Mutating a minibinder against a thioredoxin family protein

The target was a thioredoxin family protein from Pseudomonadota, or possibly one domain of it: MEPLNVILLVQAHCAFCESAKAMLVRLSADYPLSVFTLPLESEVGQEIAAKHGILFAPGILVNGEALCYGRPSERKLRREFERRFKTSEQ

The starting binder was: GLKKYKKLLKKFAKKLKKLAKKEFPKKYEKLASLLEKELNLFIKFLAKQAKEIEENPDDEDAIEEFYYNVQMGQKVPKKFVKRIAKRIAKQ

Structure prediction before any mutation:
């Protein structure tokens, strides 16, 4: 089963960045995820932010699609991961 | 469902473009184009969030994510303009 590529964009003074990291750790127990954390202010982070309209951290992208910004919902992330792995089996 | 949020973000976009013209007059046209593009993508993401809330009304965290994003989109005008202007300067 191929892991989902997850990008977590973070920055200094980020109210929910640690919460987002914790969510992805918990979800990694249930789904194969390859998580990469990038600073929003980095060159690569800024390219991603410009492409997806991400104005502030945290930003969570899955296989290049932006799912959550700012205050991520763990229930939303779980629904999306469940959907993606169910779809790939079919 | 997003008509009032789109109107609010149009006012925000006008404020950002006024700031961009004042701070970066020689780069204004390119900066204004990029600002509108990124704000339109942000508005599309808000529309997606609103649809997801309609489909999952029991997900209180998704509702909080939506309102937080609307609030924060209003609060970071100078940082956003400066970030895009810095990206243009590297080109």
């Amino acid at each position: 089963m191929e892991p989902l590529n997850v990008i977590l964009l973070v920055q200094a003074h980020c109210a929910f960045c640690e919460s987002a990291k914790a969510m992805l750790v918990r979800l990694s127990a249930d789904y194969p995820l390859s998580v990469f954390t990038l600073p929003l202010e980095s060159e690569v982070g800024q390219e991603i932010a410009a492409k997806h309209g991400i104005l502030f951290a945290p930003g969570i992208l899955v296989n290049g699609e932006a799912l959550c910004y700012g205050r991520p919902s763990e229930r939303k992330l779980r629904r999306e991961f469940e959907r993606r792995f169910k779809t790939s089996e079919q | 469902g997003l008509k009032k949020y789109k109107k609010l973000l149009k006012k925000f976009a006008k404020k950002l473009k006024k700031l961009a013209k004042k701070e970066f007059p020689k780069k204004y046209e390119k900066l204004a184009s990029l600002l509108e593009k990124e704000l339109n993508l942000f508005i599309k993401f808000l529309a997606k969030q609103a649809k997801e809330i309609e489909e999952n009304p029991d997900d209180e965290d998704a509702i909080e994510e939506f309102y937080y994003n609307v609030q924060m989109g209003q609060k970071v005008p100078k940082k956003f303009v400066k970030r895009i202007a810095k990206r243009i300067a590297k080109q």

Every structure and binding outcome described here came from a model, and none was measured.

The first variant changed binder Phe42 to Tyr and Tyr68 to Lys. Phe42, on helix 2, had rested on target Leu55 and Phe56, while Tyr68, on helix 3, lay against target Phe16, Gly70 and Arg71. The predicted effect was negative, and the binder could not be placed reliably. Swapping a ring for a positive charge beside Arg71 was a plausible cause, though the added hydroxyl at 42 may have contributed.

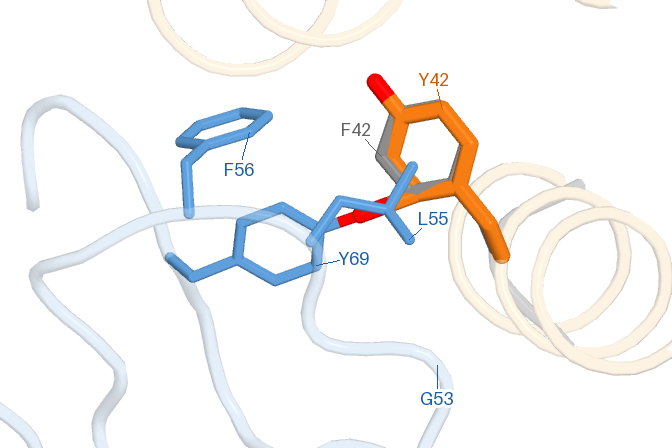
Phe42 to Tyr near target Leu55, Phe56 and Tyr69, with the old side chain gray, the new one orange and target residues blue. Each close-up shows one of several predicted models, with close polar atoms joined by dashes; some don't hold up in repeat predictions, and the text doesn't count them.

Next, Tyr68 to Met was paired with Asp59 to Tyr, at a loop residue that had formed salt bridges with target Arg75 and Arg79. This variant badly underperformed the starting binder in silico and had no dependable docking position. Both a flat ring and a complementary charge were gone, and either loss could have mattered.

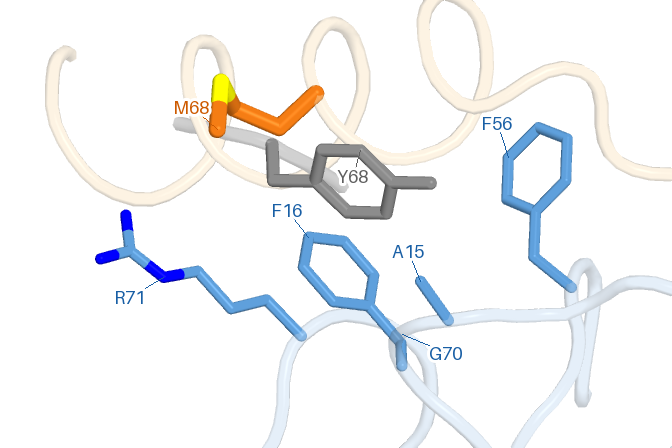
Tyr68 to Met among target Phe16, Phe56, Gly70 and Arg71.

On helix 3, Glu65 to Val came with Met72 to Ala. Glu65 had touched target Cys68 and Arg71 and hydrogen bonded to the backbone of target Tyr69; Met72 had leaned on target Phe56. Predicted binding was about unchanged, so the starting binder remained the parent sequence. Val65 retained only Arg71, Ala72 still reached Phe56, and binder Asp61 gained a hydrogen bond to target Ser73. Neither long side chain seemed indispensable here.

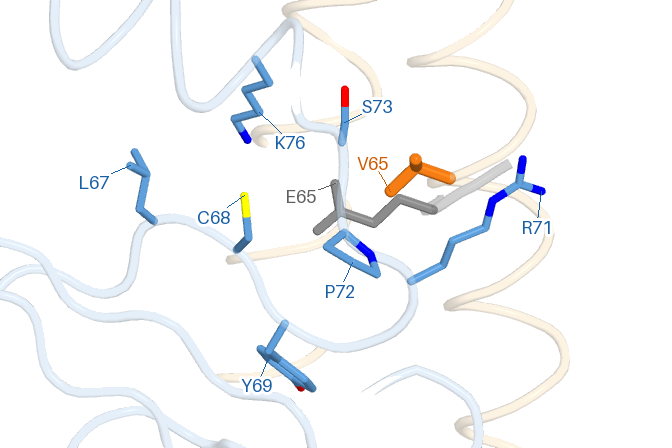
Glu65 to Val beside target Cys68, Tyr69 and Arg71.

Glu65 to Gln was then combined with Glu64 to Asn, where the glutamate had made a salt bridge with target Arg71. The variant was predicted to bind more tightly and became the parent sequence. Asn64 lay against Arg71, Gln65 hydrogen bonded to the Arg71 backbone and to target Lys76, and Asp61 again bonded to Ser73. An amide can both donate and accept hydrogen bonds, which may suit this exposed backbone better than a carboxylate, though the mutations were not tested separately.

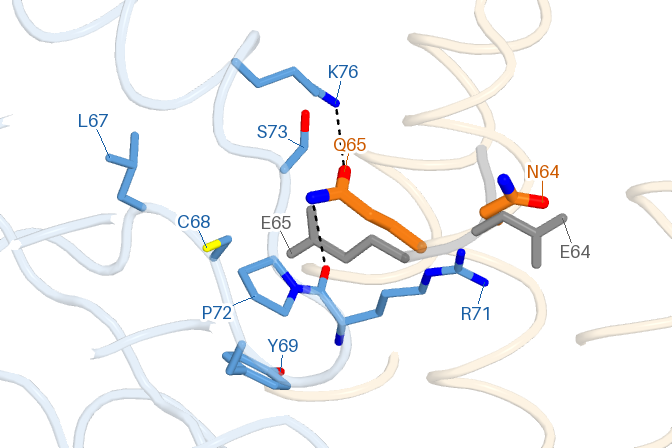
Glu64 to Asn and Glu65 to Gln near target Tyr69, Arg71 and Lys76.

The following variant carried Glu29 to Asp, Phe45 to Arg, Asp61 to Glu and Ala62 to Asp. Glu29 had no lasting contact, Phe45 covered target Cys68 and Tyr69, Asp61 engaged target Ser73 and Arg75, and Ala62 grazed target Lys76. It underperformed the parent sequence in silico, with no trustworthy arrangement of the complex. A charge on the strand surface beneath Phe45 looked unfavorable, but any of the mutations could have been responsible.

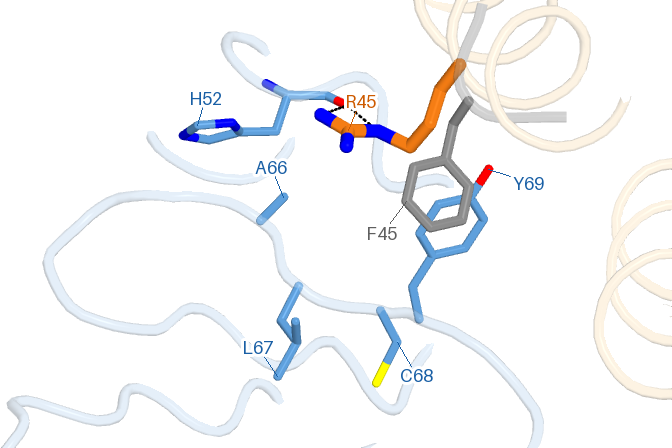
Phe45 to Arg by target Leu67, Cys68 and Tyr69.

Lys79 to Asp and Arg87 to Val were tried together on helix 3. Lys79 had no persistent partner, and Arg87 rested on target Gln46. The predicted effect was strongly negative, and the binder's position became uncertain. Such sparse original contacts did not explain so large a drop.

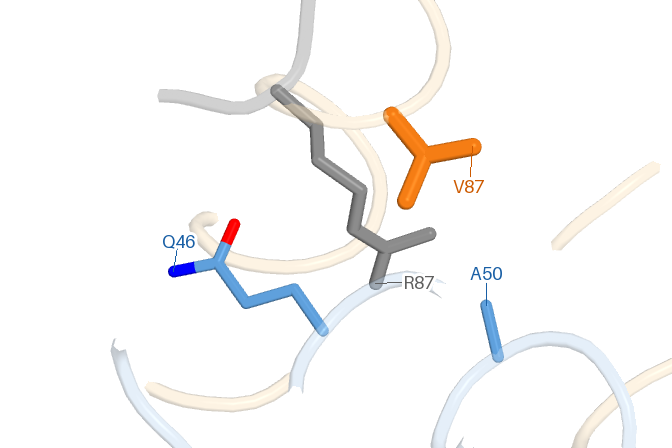
Arg87 to Val near target Gln46 and Ala50.

Lys79 to Asp returned alongside Phe42 to His, Gln49 to Leu and Phe80 to Leu. Phe42 had touched target Leu55, Phe56 and Tyr69, Phe80 had touched Leu55, and Gln49 had no regular partner. This combination outperformed the parent sequence in silico and replaced it. His42 stayed on Leu55 and hydrogen bonded to Tyr69, Leu80 preserved the Leu55 contact, Leu49 brushed target Lys76, and Asp79 remained clear of the target. A compact ring able both to pack and to hydrogen bond plausibly suited position 42, but the gain belonged to the whole set.

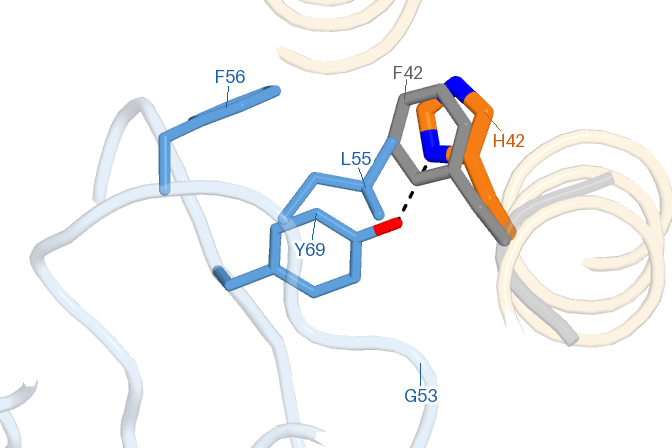
Phe42 to His beside target Leu55, Phe56 and Tyr69.

Helix 3 then received Asp61 to His, Tyr68 to Asn, Met72 to Asp and Val76 to Ser. Asp61 had contacted target Ser73, Arg75 and Lys76, while the others covered the patch formed by target Phe16, Leu55 and Phe56. The variant was predicted to bind much more weakly and could not be docked convincingly. Small polar residues would probably cover that greasy patch poorly, and histidine could not supply the negative charge for Arg75.

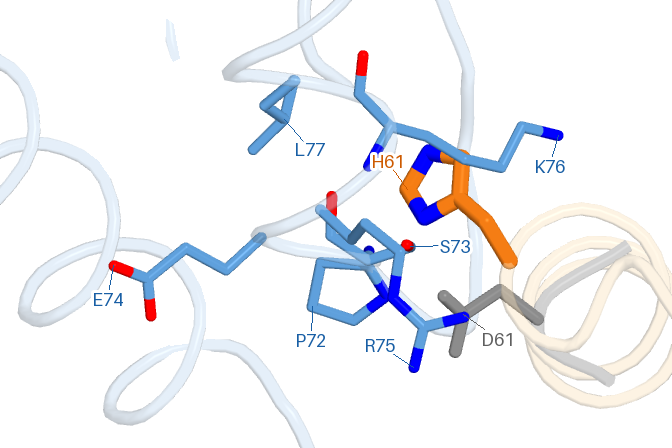
Asp61 to His near target Ser73, Arg75 and Lys76, with the variant superimposed on the earlier design's pose.

Asp61 to His was also tried with Glu38 to Met, at a helix 2 residue that sat against target Ala50. In silico, the pair fell far short of the parent sequence, leaving the binding mode unresolved. Methionine could reasonably pack on an alanine, so suspicion fell more on the loss of Asp61 from its basic surroundings.

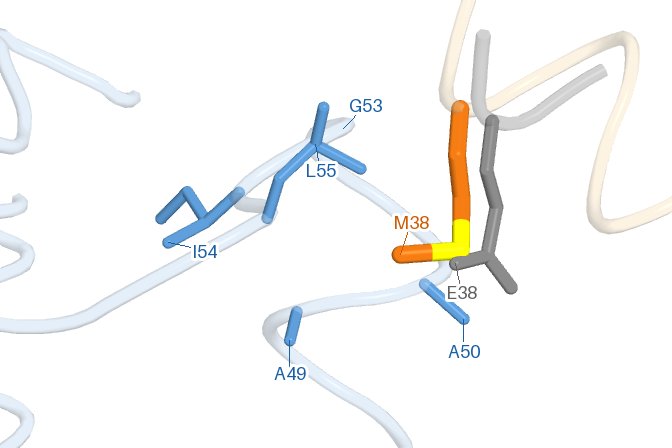
Glu38 to Met near target Ala50, Gly53 and Leu55.

Another variant made Leu80 to Glu and Arg83 to Glu. Leu80 had packed against target Leu55, and Arg83 had lain along target Gln46 while hydrogen bonding to the Leu55 backbone. The predicted effect was sharply negative, with no credible placement. Glutamate would be a poor neighbor for a leucine and normally cannot donate the hydrogen bond that arginine did.

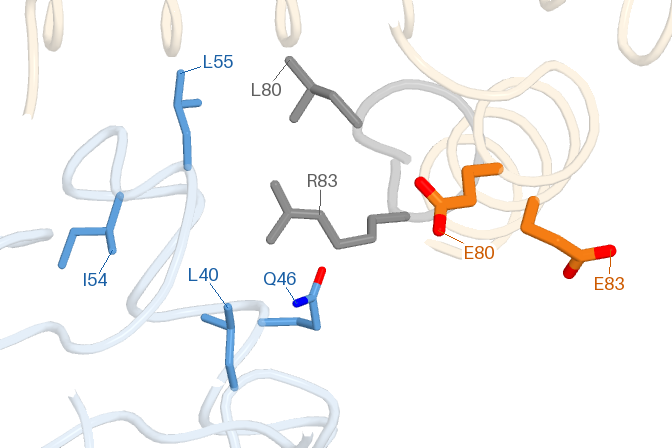
Leu80 to Glu and Arg83 to Glu by target Gln46 and Leu55, with the variant overlaid on the earlier design's pose.

Glu38 to Tyr, Leu39 to Met, Asp59 to Asn and Gln65 to Leu came next. Glu38 had touched target Ala50 and Gln65 had bonded to target Arg71 and Lys76; the others had no consistent contact in this parent sequence. Much weaker binding was predicted, and no reliable complex emerged. Leucine could not make the bonds of Gln65, but valine had been tolerated there earlier, so that loss was an incomplete explanation.

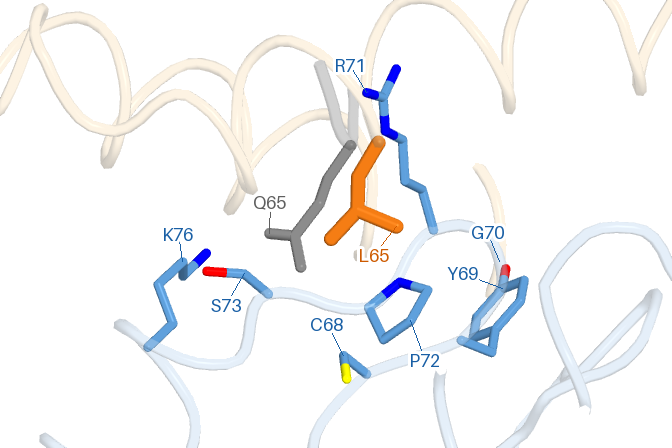
Gln65 to Leu near target Arg71, Ser73 and Lys76, with the variant placed on the earlier design's pose.

Tyr68 to Gln was coupled with Arg83 to Met. The tyrosine had spanned target Phe16, Phe56, Gly70 and Arg71, and the arginine had held the target Leu55 backbone. The variant underperformed by a wide margin in silico, and its docking was uncertain. Glutamine lacks a broad aromatic face and methionine a hydrogen bond donor, so two separate anchors may have been weakened.

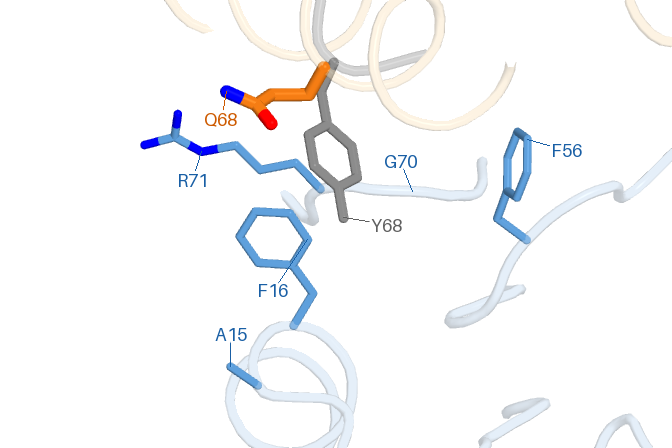
Tyr68 to Gln among target Phe16, Phe56, Gly70 and Arg71.

A further set comprised Glu38 to Trp, Phe45 to His, Asn69 to Trp and Arg83 to Leu. Besides the residues facing target Ala50, Cys68, Tyr69 and Leu55, this altered binder Asn69, which had touched target Phe56 and bonded to the Tyr69 backbone. The predicted effect was heavily negative, without a settled orientation. Tryptophan might have crowded position 69, and the backbone bond from Arg83 was again unavailable.

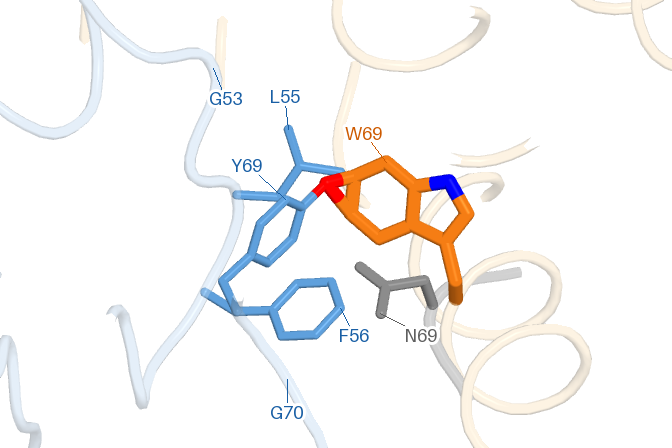
Asn69 to Trp beside target Leu55, Phe56 and Tyr69.

Leu41 to Ser, Phe45 to Trp, Leu49 to Trp and Val76 to Leu were introduced together. Leu41 had covered target His52 and Gly53, Phe45 the strand at Cys68 and Tyr69, and Val76 target Leu55, while Leu49 skimmed Lys76. The variant was predicted to bind more weakly. Trp45 spread across target Ala66 to Tyr69 and bonded to the His52 backbone, and Trp49 reached Tyr69. However, Ser41 kept only Gly53, Leu76 shifted to Phe56, and binder Leu80 lost Leu55. The larger side chains may have gained local contact at the expense of the overall fit.

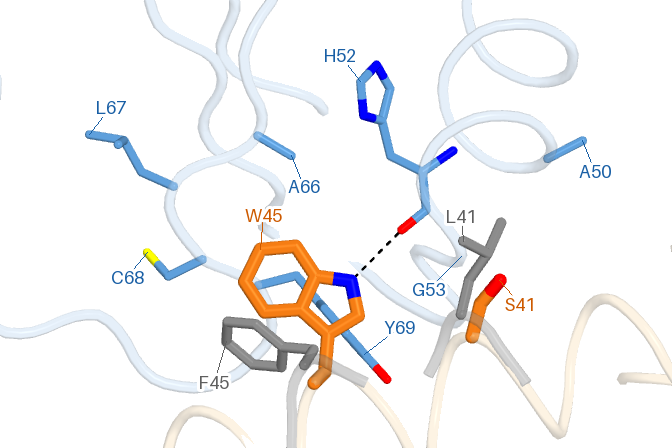
Leu41 to Ser and Phe45 to Trp near target His52, Gly53, Cys68 and Tyr69.

The next variant combined Glu38 to Arg, Leu49 to Val, Asn64 to Glu and Met72 to Phe, at residues that had met target Ala50, Lys76, Arg71 and Phe56, respectively. It greatly underperformed the parent sequence in silico. Yet Arg38 added a hydrogen bond to the target Ile54 backbone, Glu64 restored the Arg71 salt bridge, and Phe72 remained on Phe56. Binder Asp61 lost its packing on Lys76 and Gln65 its packing on Arg71, hinting that helix 3 sat less snugly, though the contacts did little to explain the size of the decline.

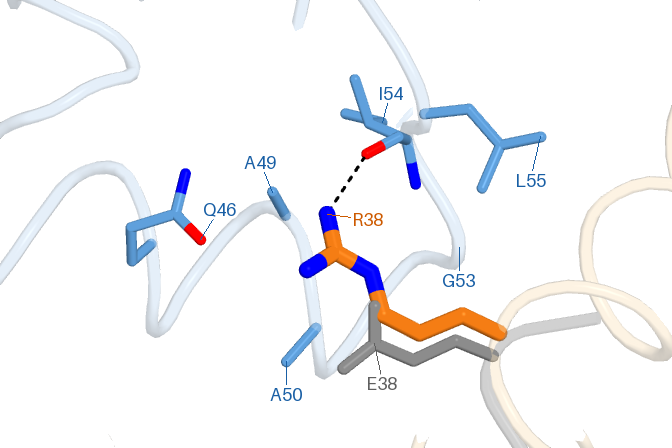
Glu38 to Arg near target Ala50, Ile54 and Leu55.

Met72 to Phe was then paired with Val76 to Phe, where the original residues had lain on target Phe56 and Leu55. Predicted binding was again far weaker. Phe72 still touched Phe56, but Phe76 found no stable partner, and Gln65 once more lost its packing on target Arg71. Since alanine had been tolerated at 72, the likely reading was that this stretch had little room for rigid rings.

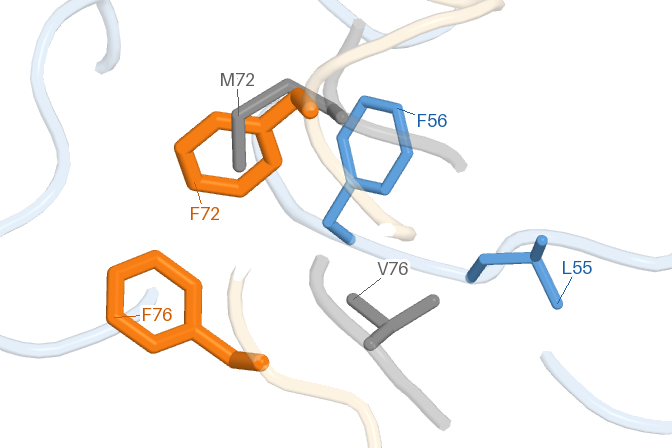
Met72 to Phe and Val76 to Phe opposite target Leu55 and Phe56.

Phe45 to Tyr was made with Lys90 to Arg. Phe45 had rested on target Cys68 and Tyr69, and Lys90, at the end of helix 3, had only grazed target Glu43. The predicted effect was positive, and this became the parent sequence. Tyr45 retained the same partners and Arg90 settled against Glu43, although binder Tyr68 lost contact with Phe56. Tyrosine preserved the ring shape and arginine offered a broader positive group to an acidic neighbor; either could have helped.

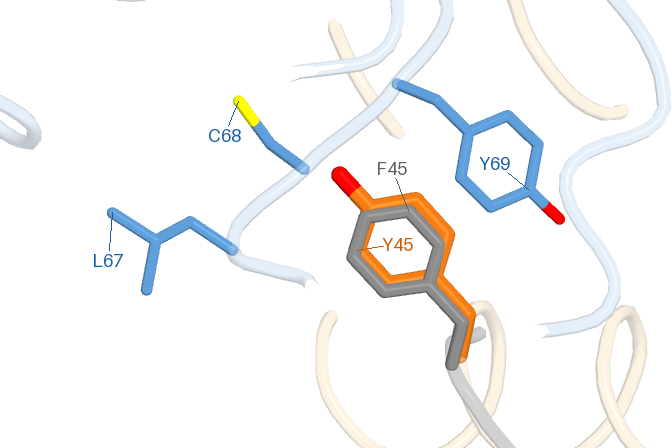
Phe45 to Tyr over target Leu67, Cys68 and Tyr69.

Glu29 to Asp and Ala62 to Asp were revisited as a pair. Glu29 had no sustained target contact, and Ala62 only just reached target Lys76. The variant was predicted to bind far more weakly and lacked a well-defined position. Lost contacts could hardly account for this. Aspartate is a poor helix former, and both mutations lay in helices, so the binder's own structure may have suffered.

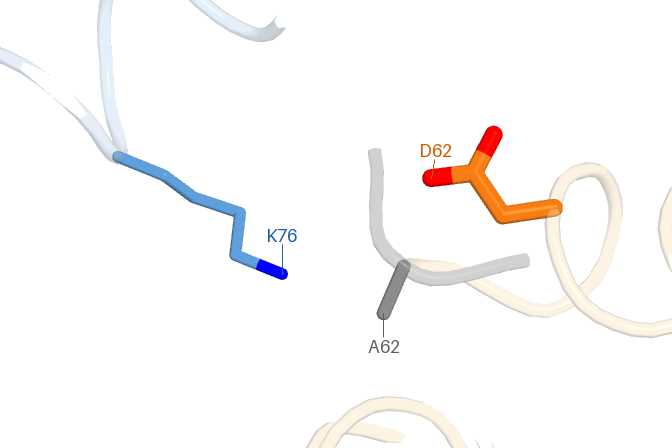
Ala62 to Asp near target Lys76, with the variant superimposed on the earlier design's pose.

Glu38 to Met and Arg87 to Val were also brought together, both original residues touching target Ala50 in this parent sequence. The predicted effect was roughly neutral, and neither mutation was kept. Met38 packed on target Ala50 and Gly53, and Val87 on Gln46. These positions apparently did not need their charges here, which strengthened the case against Asp61 to His in the earlier pairing with Met38.

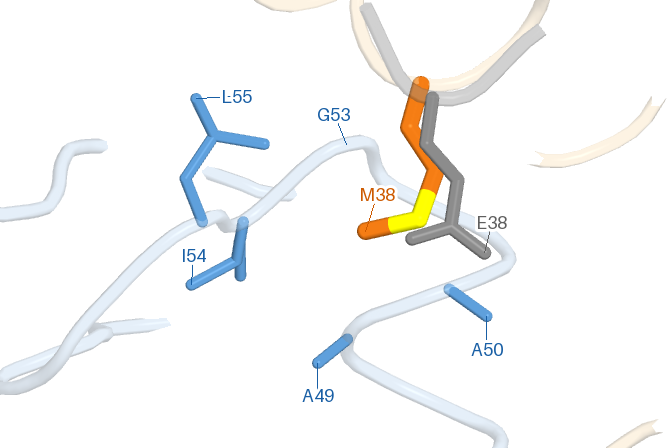
Glu38 to Met against target Ala50, Gly53 and Leu55.

The best design was therefore the variant that added Tyr45 and Arg90, retaining His42, Leu49, Asn64, Gln65, Asp79 and Leu80 from earlier gains. It had a confidently modelled interface and was predicted to bind much more tightly than the starting binder.

Its sequence was: GLKKYKKLLKKFAKKLKKLAKKEFPKKYEKLASLLEKELNLHIKYLAKLAKEIEENPDDEDAINQFYYNVQMGQKVPKDLVKRIAKRIARQ

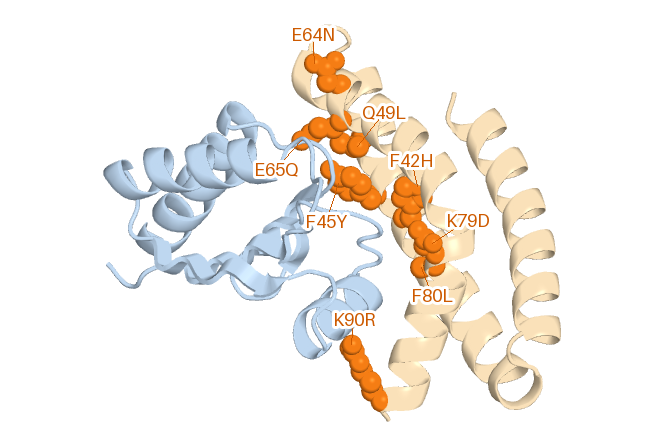
The final complex, with the target pale blue, the binder pale orange and side chains that differ from the start as orange spheres.

The predictions favored covering target Leu55 and Phe56 with moderately sized side chains: His42, which also hydrogen bonded to target Tyr69, and Met72, Val76 and Leu80. Around them, they favored binder Leu41 on target His52 and Gly53, Tyr45 on Cys68 and Tyr69, and Tyr68 on Phe16, Gly70 and Arg71. Exposed target backbone was best met by hydrogen bonding side chains at binder Gln65, Asn69 and Arg83. The basic stretch of the target suited Asp61 near Ser73 and Arg75 but neutral amides at 64 and 65, while Arg90 suited target Glu43.

The predictions argued against replacing Asp61, Tyr68 or Arg83, putting charges on the hydrophobic patch, adding bulk at 72 and 76, or introducing aspartates at 29 and 62 together. Because mutations always came in groups, these preferences remained inferences, and an extra hydrogen bond or salt bridge did not guarantee tighter predicted binding.